A minibinder for the sheet face of a salmonid Ig-like domain

An exposed beta sheet poses a problem of shape and solvation. It offers no deep pocket, so a binder must cover its nonpolar groups while leaving nearby charges either hydrated or paired. The target here is an Ig-like domain-containing protein from Salmoninae, and the candidate partner is a helical minibinder of 79 residues. All structures and outcomes described are model predictions, untested by experiment.

The target sequence, which may be one domain of the protein: MAESRVHNQFKLTSKNYVEADVGEEVTLPCHLSPDTSAVATTIRWFKGTECIYLYKNGQVTERSGYKGRVSLITQELERGNVSLRLRDFRWSDTGFYICQVIHGEQKEEAAVGLRDREGKCSRTPVMFLNT

The starting binder: EISDLRLLEVMLQQVEELIKEAKKKKSSKKIRKKAKKLRKVLKRYIKRQEEGGGDPVTESELQELIDQFVDVYFDDADQ

Predicted complex (target, then binder):
């Protein structure tokens, strides 16, 4: 199955990072290139090494800490847009995300950093519990 | 499902792309320096993880690398 024309036709593109304000929605970009439908693919999103979102065979699985906050843009899958919307951004959501798309034997990955717009230095994201 | 080694490898790929883009622009010395430093550190951790003889990379170390990756684009004023 290696070298199938269909299986070897896409790459993933994204950005190095995106920024968000706390409480708002952010889109973690990921797009197949060239534009190829992702409806029949397996799509996984990771924060670090942890899978937070799985789409396979039209079915969606969300990790409990992200339930109700993450989604694909369903109508965009036909165009190869597999970006993840993350609602209600929290500073604990900052980190490194990987989008993974599997079609047949082809597996492609792209990554994007997510940070609070004010940055770590302009805020104290770690709570001091002893006051 | 994604291993610590694979996460490090994907970060390295992204850093290599950043270095290439920064060379094309010639405008971002600080970004290029930070990216090259991070590349060197990532290569060390990858080698350590592949050889298996040393301690595995810790979650704290991974988080520090992720923080450095996100911070590559920051223009620090004389820190």
């Amino acid at each position: 199955m290696a070298e199938s024309r269909v299986h070897n036709q896409f790459k993933l593109t994204s950005k190095n990072y995106v920024e968000a304000d706390v409480g708002e929605e952010v889109t973690l970009p990921c797009h197949l290139s060239p534009d190829t439908s992702a409806v029949a693919t397996t799509i996984r999103w990771f924060k670090g090494t942890e899978c937070i979102y799985l789409y396979k065979n039209g079915q969606v699985t969300e990790r409990s800490g992200y339930k109700g906050r993450v989604s694909l843009i369903t109508q965009e899958l036909e165009r190869g847009n597999v970006s993840l919307r993350l609602r209600d951004f929290r500073w604990s959501d900052t980190g490194f995300y990987i989008c993974q798309v599997i079609h047949g034997e082809q597996k492609e990955e792209a990554a994007v950093g997510l940070r609070d717009r004010e940055g770590k230095c302009s805020r104290t994201p770690v709570m001091f519990l002893n006051t | 499902e994604i291993s610590d080694l694979r996460l490090l490898e994907v970060m390295l790929q992204q850093v290599e792309e950043l270095i290439k883009e920064a060379k094309k622009k010639k405008s971002s010395k600080k970004i290029r320096k930070k990216a090259k430093k991070l590349r060197k550190v990532l290569k060390r951790y990858i080698k350590r993880q592949e050889e298996g003889g040393g301690d595995p990379v810790t979650e704290s170390e991974l988080q520090e690398l992720i923080d450095q990756f996100v911070d590559v684009y920051f223009d620090d004023a004389d820190q």

At the outset, the binder's Leu7, Val10 and Met11 in helix 1 and Ile66 and Phe69 in helix 3 gather around the target's Phe96. Toward one end, binder Glu1 and Arg6 pair with target Arg44 and Glu109, respectively. Toward the other, helix 3 meets the target's Asn16, Tyr17 and Arg115. Each step mutates the baseline, the best design so far.

The first step, Ile2Val/Leu7Lys/Phe74Ser, gives a poorer predicted binder. In the baseline, Ile2 rests on the target's Phe46 and Ile98, Leu7 on its Gly48, Thr49 and Phe96, and Phe74 on its Arg115. The variant cannot be placed reliably. Losing nonpolar surface and bringing a charge beside an aromatic ring are plausible costs, but their shares cannot be separated.

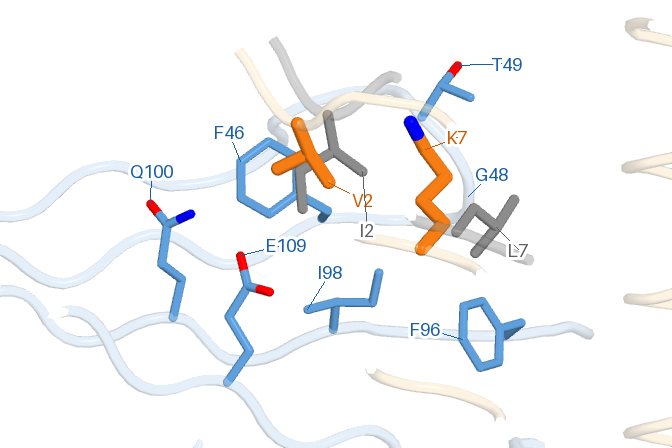
Leu7Lys and Ile2Val near target Phe46, Thr49, Phe96 and Ile98, with old side chains gray, new ones orange and target residues blue. The close-ups each come from a single predicted structure, whose polar contacts are dashed; the text counts only contacts that most of the models share.

Glu1Gln, at the binder's N terminus, is predicted to be harmless, though it brings no gain and is not kept. The salt bridge to target Arg44 gives way to glancing contacts. An ion pair at a mobile chain end may earn little more than it costs in desolvation.

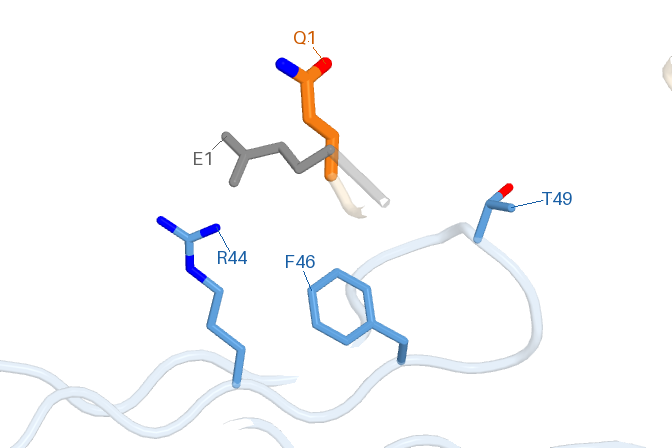
Glu1Gln beside target Arg44, Phe46 and Thr49.

Phe74His, in helix 3, leaves predicted binding about the same, and the baseline stands. Phenylalanine lies against target Arg115, whereas histidine only grazes target Tyr17. In helix 1, Leu7 gains contact with the target's Ile98 while Val10 leaves its Phe96. The phenyl ring at position 74 appears dispensable.

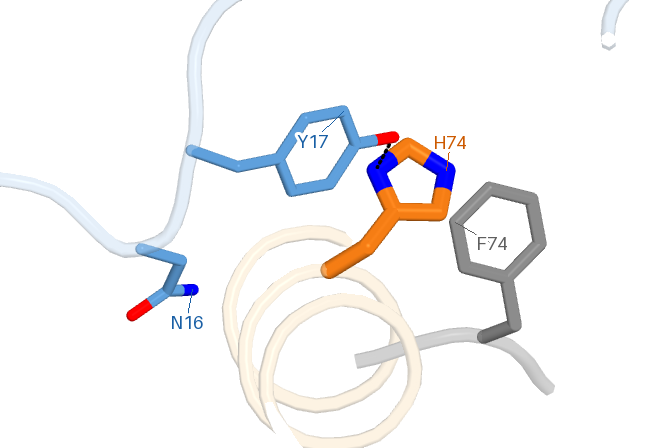
Phe74His near target Asn16 and Tyr17, with the old binder superimposed on the new pose.

The Gln14Val/Phe69Glu/Phe74Trp variant underperforms in silico, and its placement is uncertain. Valine cannot reproduce the hydrogen bond from Gln14 to the backbone of target Ala111, glutamate puts a charge where Phe69 meets target Phe96, and tryptophan adds bulk near target Arg115. Burying a carboxylate is a likely penalty, although it is not tested alone.

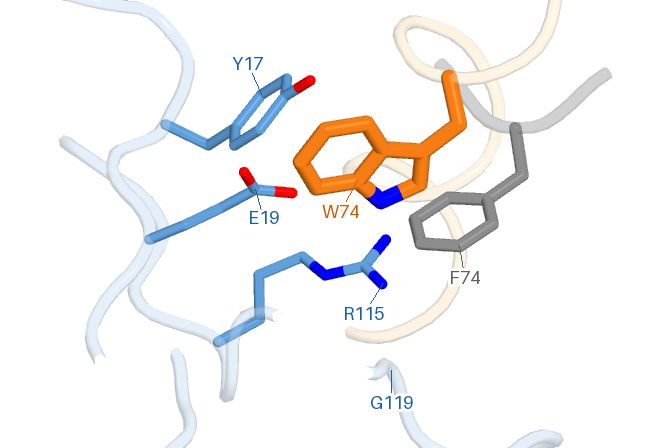
Phe74Trp near target Tyr17, Glu19 and Arg115, with the variant superimposed on the earlier pose.

Arg6His/Leu7Gln/Ile66Ala is expected to be a weaker binder. It removes the arginine that pairs with target Glu109, makes position 7 polar, and shortens the side chain covering target Gly95 and Phe96. No dependable pose emerges, perhaps because both contacting helices lose support together.

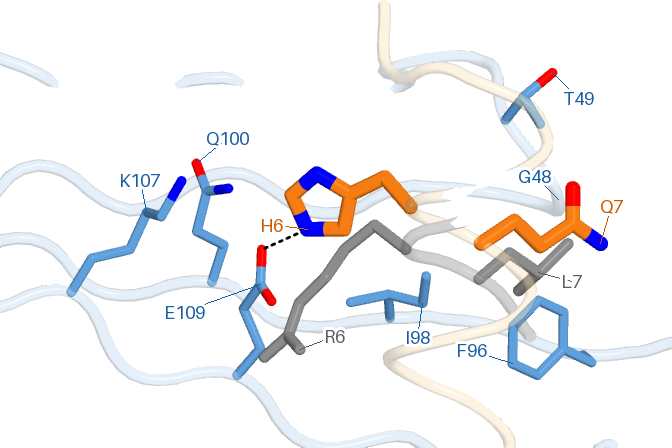
Leu7Gln and Arg6His near target Thr49, Phe96, Ile98 and Glu109.

Asp4Ala/Arg6His/Leu7Lys, all in helix 1, is predicted to be harmful. Asp4 merely brushes target Thr49, so suspicion falls more on the loss of the Arg6 salt bridge and the Leu7 packing. This variant also lacks a reliable pose, as has each with a polar residue at position 7, though always in the company of other mutations.

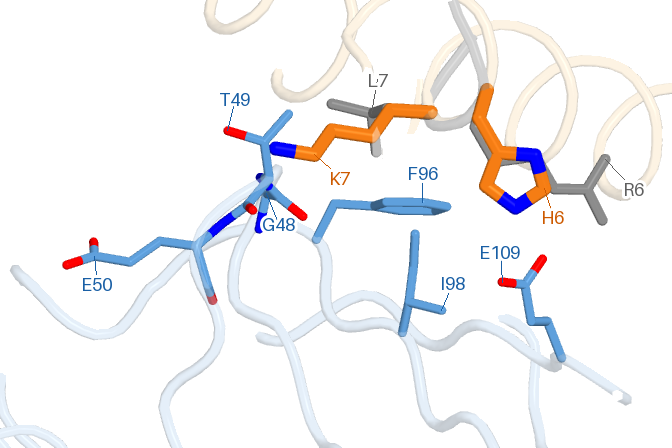
Leu7Lys and Arg6His near target Thr49, Phe96 and Glu109, with the variant superimposed on the earlier pose.

With Val70Leu, the design is predicted to bind far more tightly and becomes the baseline. Valine at this helix 3 position touches target Arg115, while leucine lies over target Gly95 and Gly113. Glycines leave low spots on a sheet because they have no side chains. Leucine, longer than valine and branched farther from the backbone, probably reaches into this depression, and its greater helix propensity may also help.

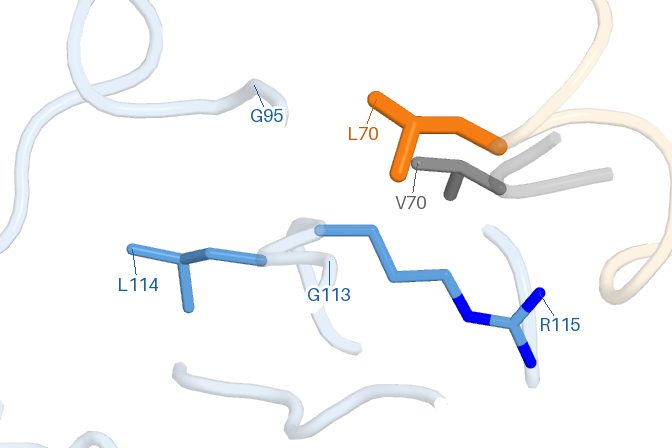
Val70Leu with target Gly95, Gly113, Leu114 and Arg115.

Tyr73Arg makes a much poorer predicted binder. The tyrosine lies against target Asn16 and Tyr17, with a backbone hydrogen bond to target Arg115. The variant docks differently, placing Arg73 on the target's Phe46 and Ile98 and pairing it with Glu109 there. A new salt bridge apparently does not compensate for giving up the original arrangement.

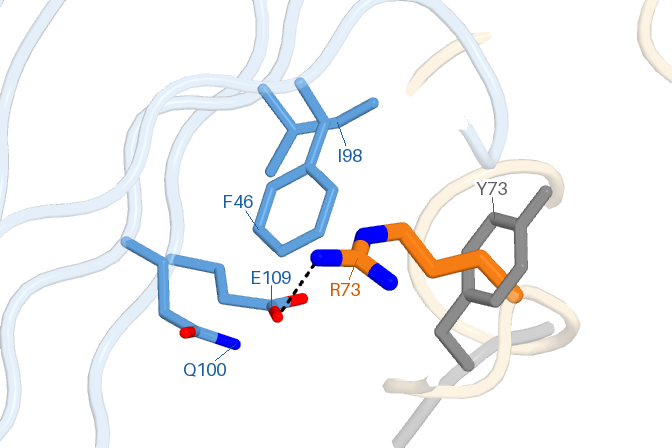
Tyr73Arg near target Phe46, Ile98 and Glu109, with the old binder superimposed on the new pose.

Met11Ala, in helix 1, is predicted to be very harmful. Alanine still touches target Phe96, and binder Leu7 and Phe74 even gain contacts with target Ile98 and Tyr17, so the contacts alone do not explain the result. The long, flexible methionine may cover the ring more completely than a methyl group can.

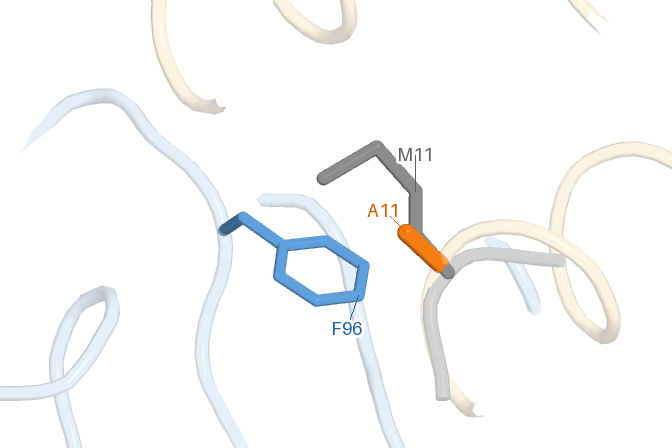
Met11Ala beside target Phe96.

Val10Ile/Tyr73Gln/Phe74Gly outperforms the baseline in silico, and all three mutations are carried forward. Ile10 stays on target Phe96 and Ile98 and extends to Glu109. Gln73 remains against target Tyr17 and hydrogen bonds to the Asn16 backbone, while Gly74 gives up the packing on target Arg115 and Gly119.

The pose shifts as well. Binder Asp71 now pairs with target Arg115, and binder Ala77 meets target Tyr17. Against this, the binder's Gln14 and Glu21 lose hydrogen bonds, and its Asp78 approaches the like charge of target Glu19. Fuller packing in helix 1 and a reseated helix 3 could both contribute.

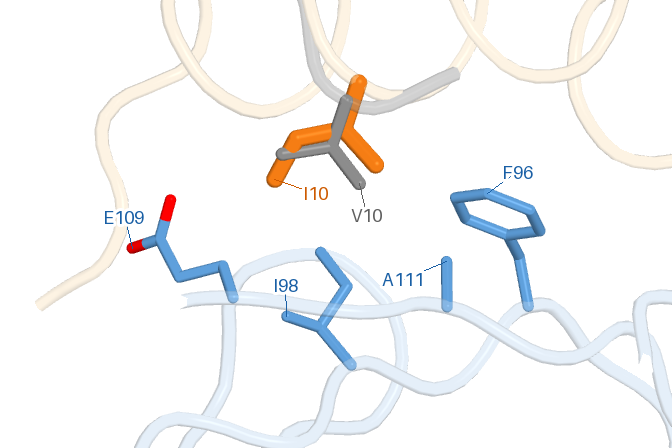
Val10Ile with target Phe96, Ile98, Glu109 and Ala111.

Glu1Asp/Asp71Ala/Gly74Ile is expected to be a much weaker binder. Asp1 rests on target Phe46 instead of pairing with Arg44, and Ala71 loses the salt bridge to target Arg115. In a shifted pose, Ile74 fits against target Tyr17, Arg115 and Lys120 without rescuing the design. Since the terminal ion pair was dispensable earlier, the loss of Asp71 or the bulk at position 74 seems the likelier cause.

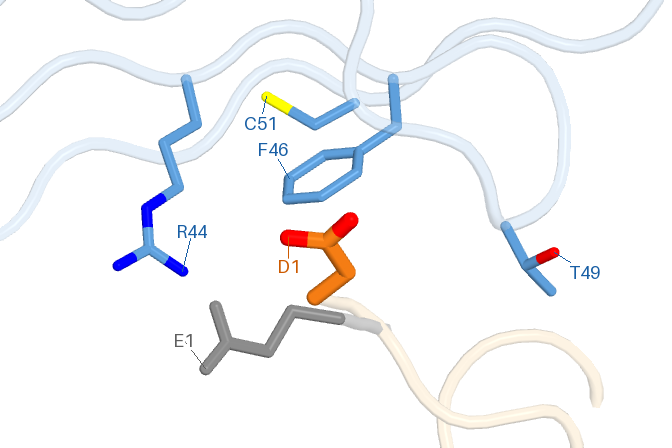
Glu1Asp near target Arg44, Phe46, Thr49 and Cys51.

Arg32Met is predicted to be neutral and is not adopted. The position lies in helix 2, where neither side chain makes lasting contact with the target, which fits the lack of effect.

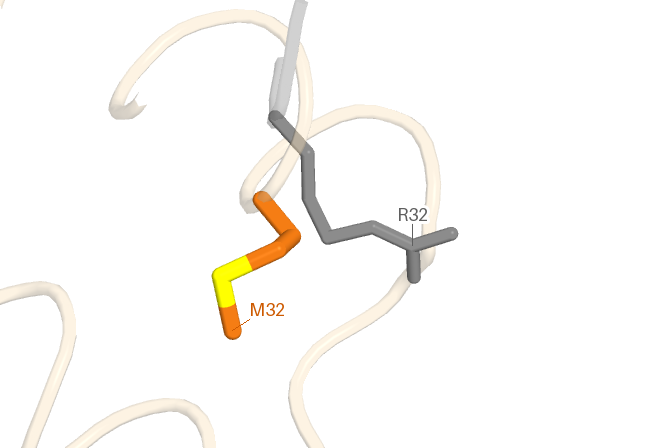
Arg32Met, with no target residue near enough to be drawn.

With Arg6Gly alone, the design is predicted to bind far more weakly. The salt bridge to target Glu109 disappears, as does the contact of binder Ile10 with that glutamate. This ion pair borders the nonpolar cluster, where partial shielding from water may strengthen it. Glycine could also destabilize helix 1, so the loss need not be purely electrostatic.

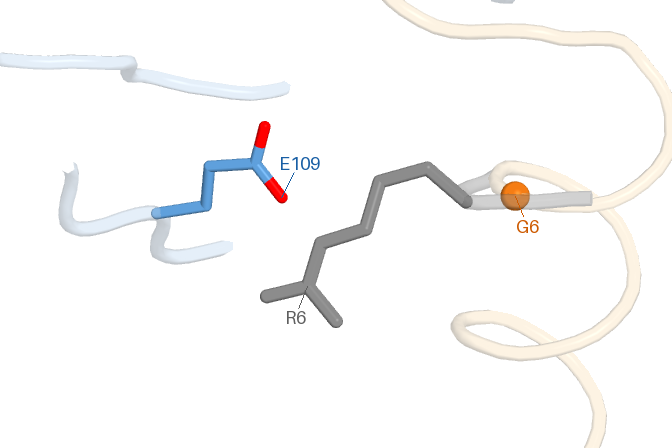
Arg6Gly opposite target Glu109.

Glu1Val/Gln14Met/Asp71Gln underperforms by a wide margin in silico. Met14 keeps the contacts with target Phe96 and Ala111 and adds Asn16, but the salt bridges to target Arg44 and Arg115 are gone. As the pose shifts, binder Ile66, Leu70 and Ala77 lose touch with target Gly95, Gly113 and Tyr17, respectively. This is consistent with Asp71 holding helix 3 in place, without proving it.

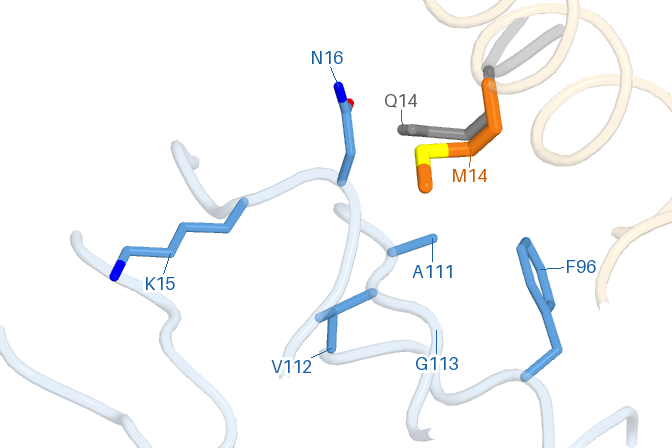
Gln14Met among target Asn16, Phe96, Ala111 and Gly113.

Glu1Leu/Ile10Gln/Gln73Phe is a far poorer predicted binder. Leu1 trades the pairing with target Arg44 for contact with Phe46. Gln10 sets a polar amide on target Phe96 and Ile98 and no longer reaches Glu109, while Phe73 keeps target Tyr17 but cannot hydrogen bond to Asn16. The shifted pose restores the bond from binder Gln14 to the target's Ala111 backbone, yet desolvating Gln10 may cost more than this returns.

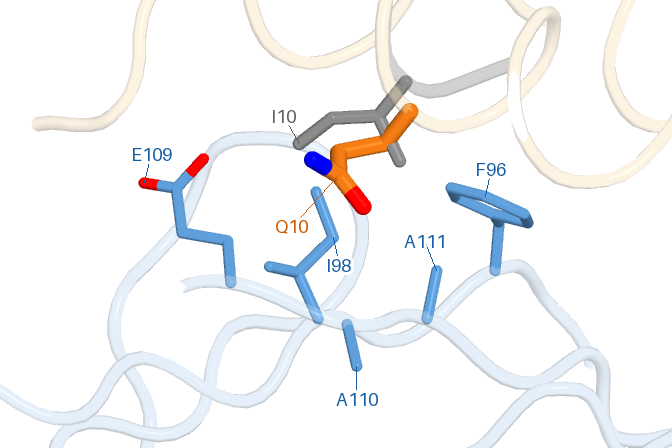
Ile10Gln with target Phe96, Ile98, Glu109 and Ala111.

Glu1Gln/Lys20Gln/Phe69Leu is predicted to be helpful and sets a new baseline. Gln1 releases target Arg44, and its neighbor Ile2 gains a backbone-to-backbone hydrogen bond with target Thr49. Leu69 takes over the packing on target Phe96, suggesting that a ring is unnecessary here, and position 20 has no steady contact before or after. Glu1Gln alone was neutral in an earlier background, so the gain cannot be assigned to a single mutation.

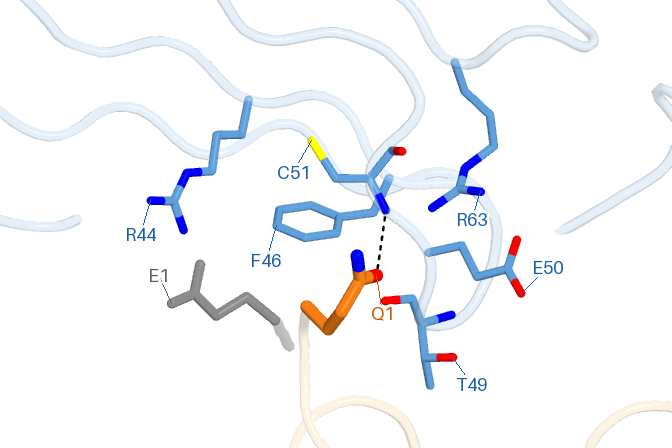
Glu1Gln near target Arg44, Phe46, Thr49, Glu50 and Cys51.

Val15Phe/Asp55Asn/Val72Ser is expected to be a much weaker binder and is discarded. None of these positions steadily touches the target in either design. Nevertheless, binder Ile2, Asp71 and Ala77 lose their interactions with target Thr49, Arg115 and Tyr17, while binder Gln14 gains a hydrogen bond to the target's Asn16 backbone. The effect is presumably indirect, perhaps through altered packing between the binder's helices.

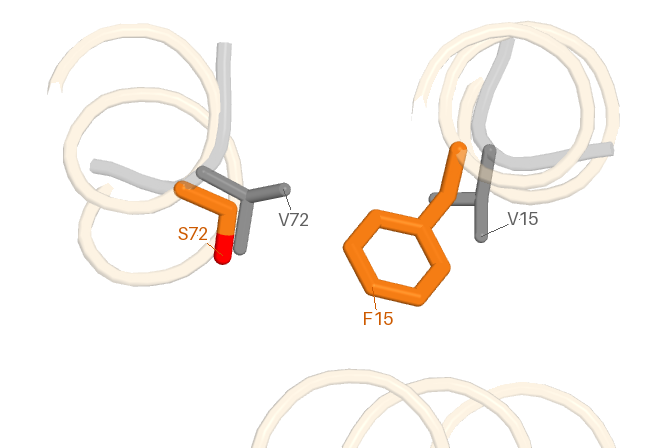
Val15Phe and Val72Ser, with no target residue near enough to be drawn.

The best design overall carries Glu1Gln/Val10Ile/Lys20Gln/Phe69Leu/Val70Leu/Tyr73Gln/Phe74Gly. It is predicted to bind far more tightly than the starting binder, through a confidently modelled interface.

Its sequence: QISDLRLLEIMLQQVEELIQEAKKKKSSKKIRKKAKKLRKVLKRYIKRQEEGGGDPVTESELQELIDQLLDVQGDDADQ

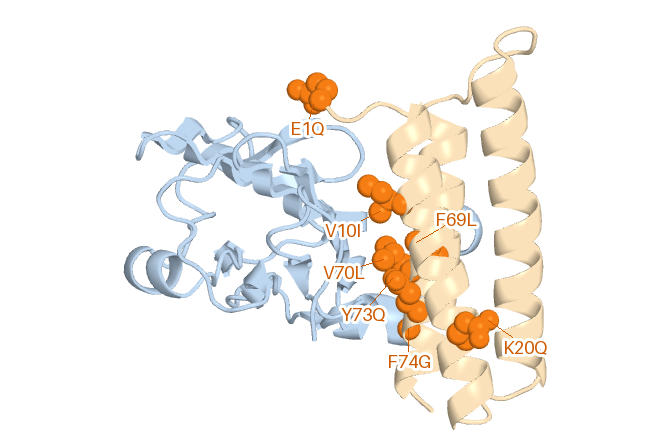
The final complex, with the target pale blue, the binder pale orange and side chains that differ from the start as orange spheres.

The predictions favor a binder that surrounds the target's Phe96 and Ile98 with substantial nonpolar side chains, supplied here by Ile2, Leu7, Ile10, Met11, Ile66 and Leu69. Single mutations give the clearest support for methionine over alanine at position 11 and for leucine at position 70, where it reaches target Gly95 and Gly113.

Around this center they favor matched polar groups: Arg6 opposite target Glu109 and, on less direct evidence, Asp71 opposite target Arg115 and Arg123. Binder Gln14 and Gln73 hydrogen bond to the target backbone at Ala111 and Asn16, while binder Asp78 pairs with target Lys120 despite the nearby Glu19. Neither a charge at binder position 1 nor a phenyl ring at 74 appears necessary. The predictions argue against making the central cluster polar, removing the side chain at position 6, placing arginine at 73, and assuming that residues outside the interface can all be changed freely.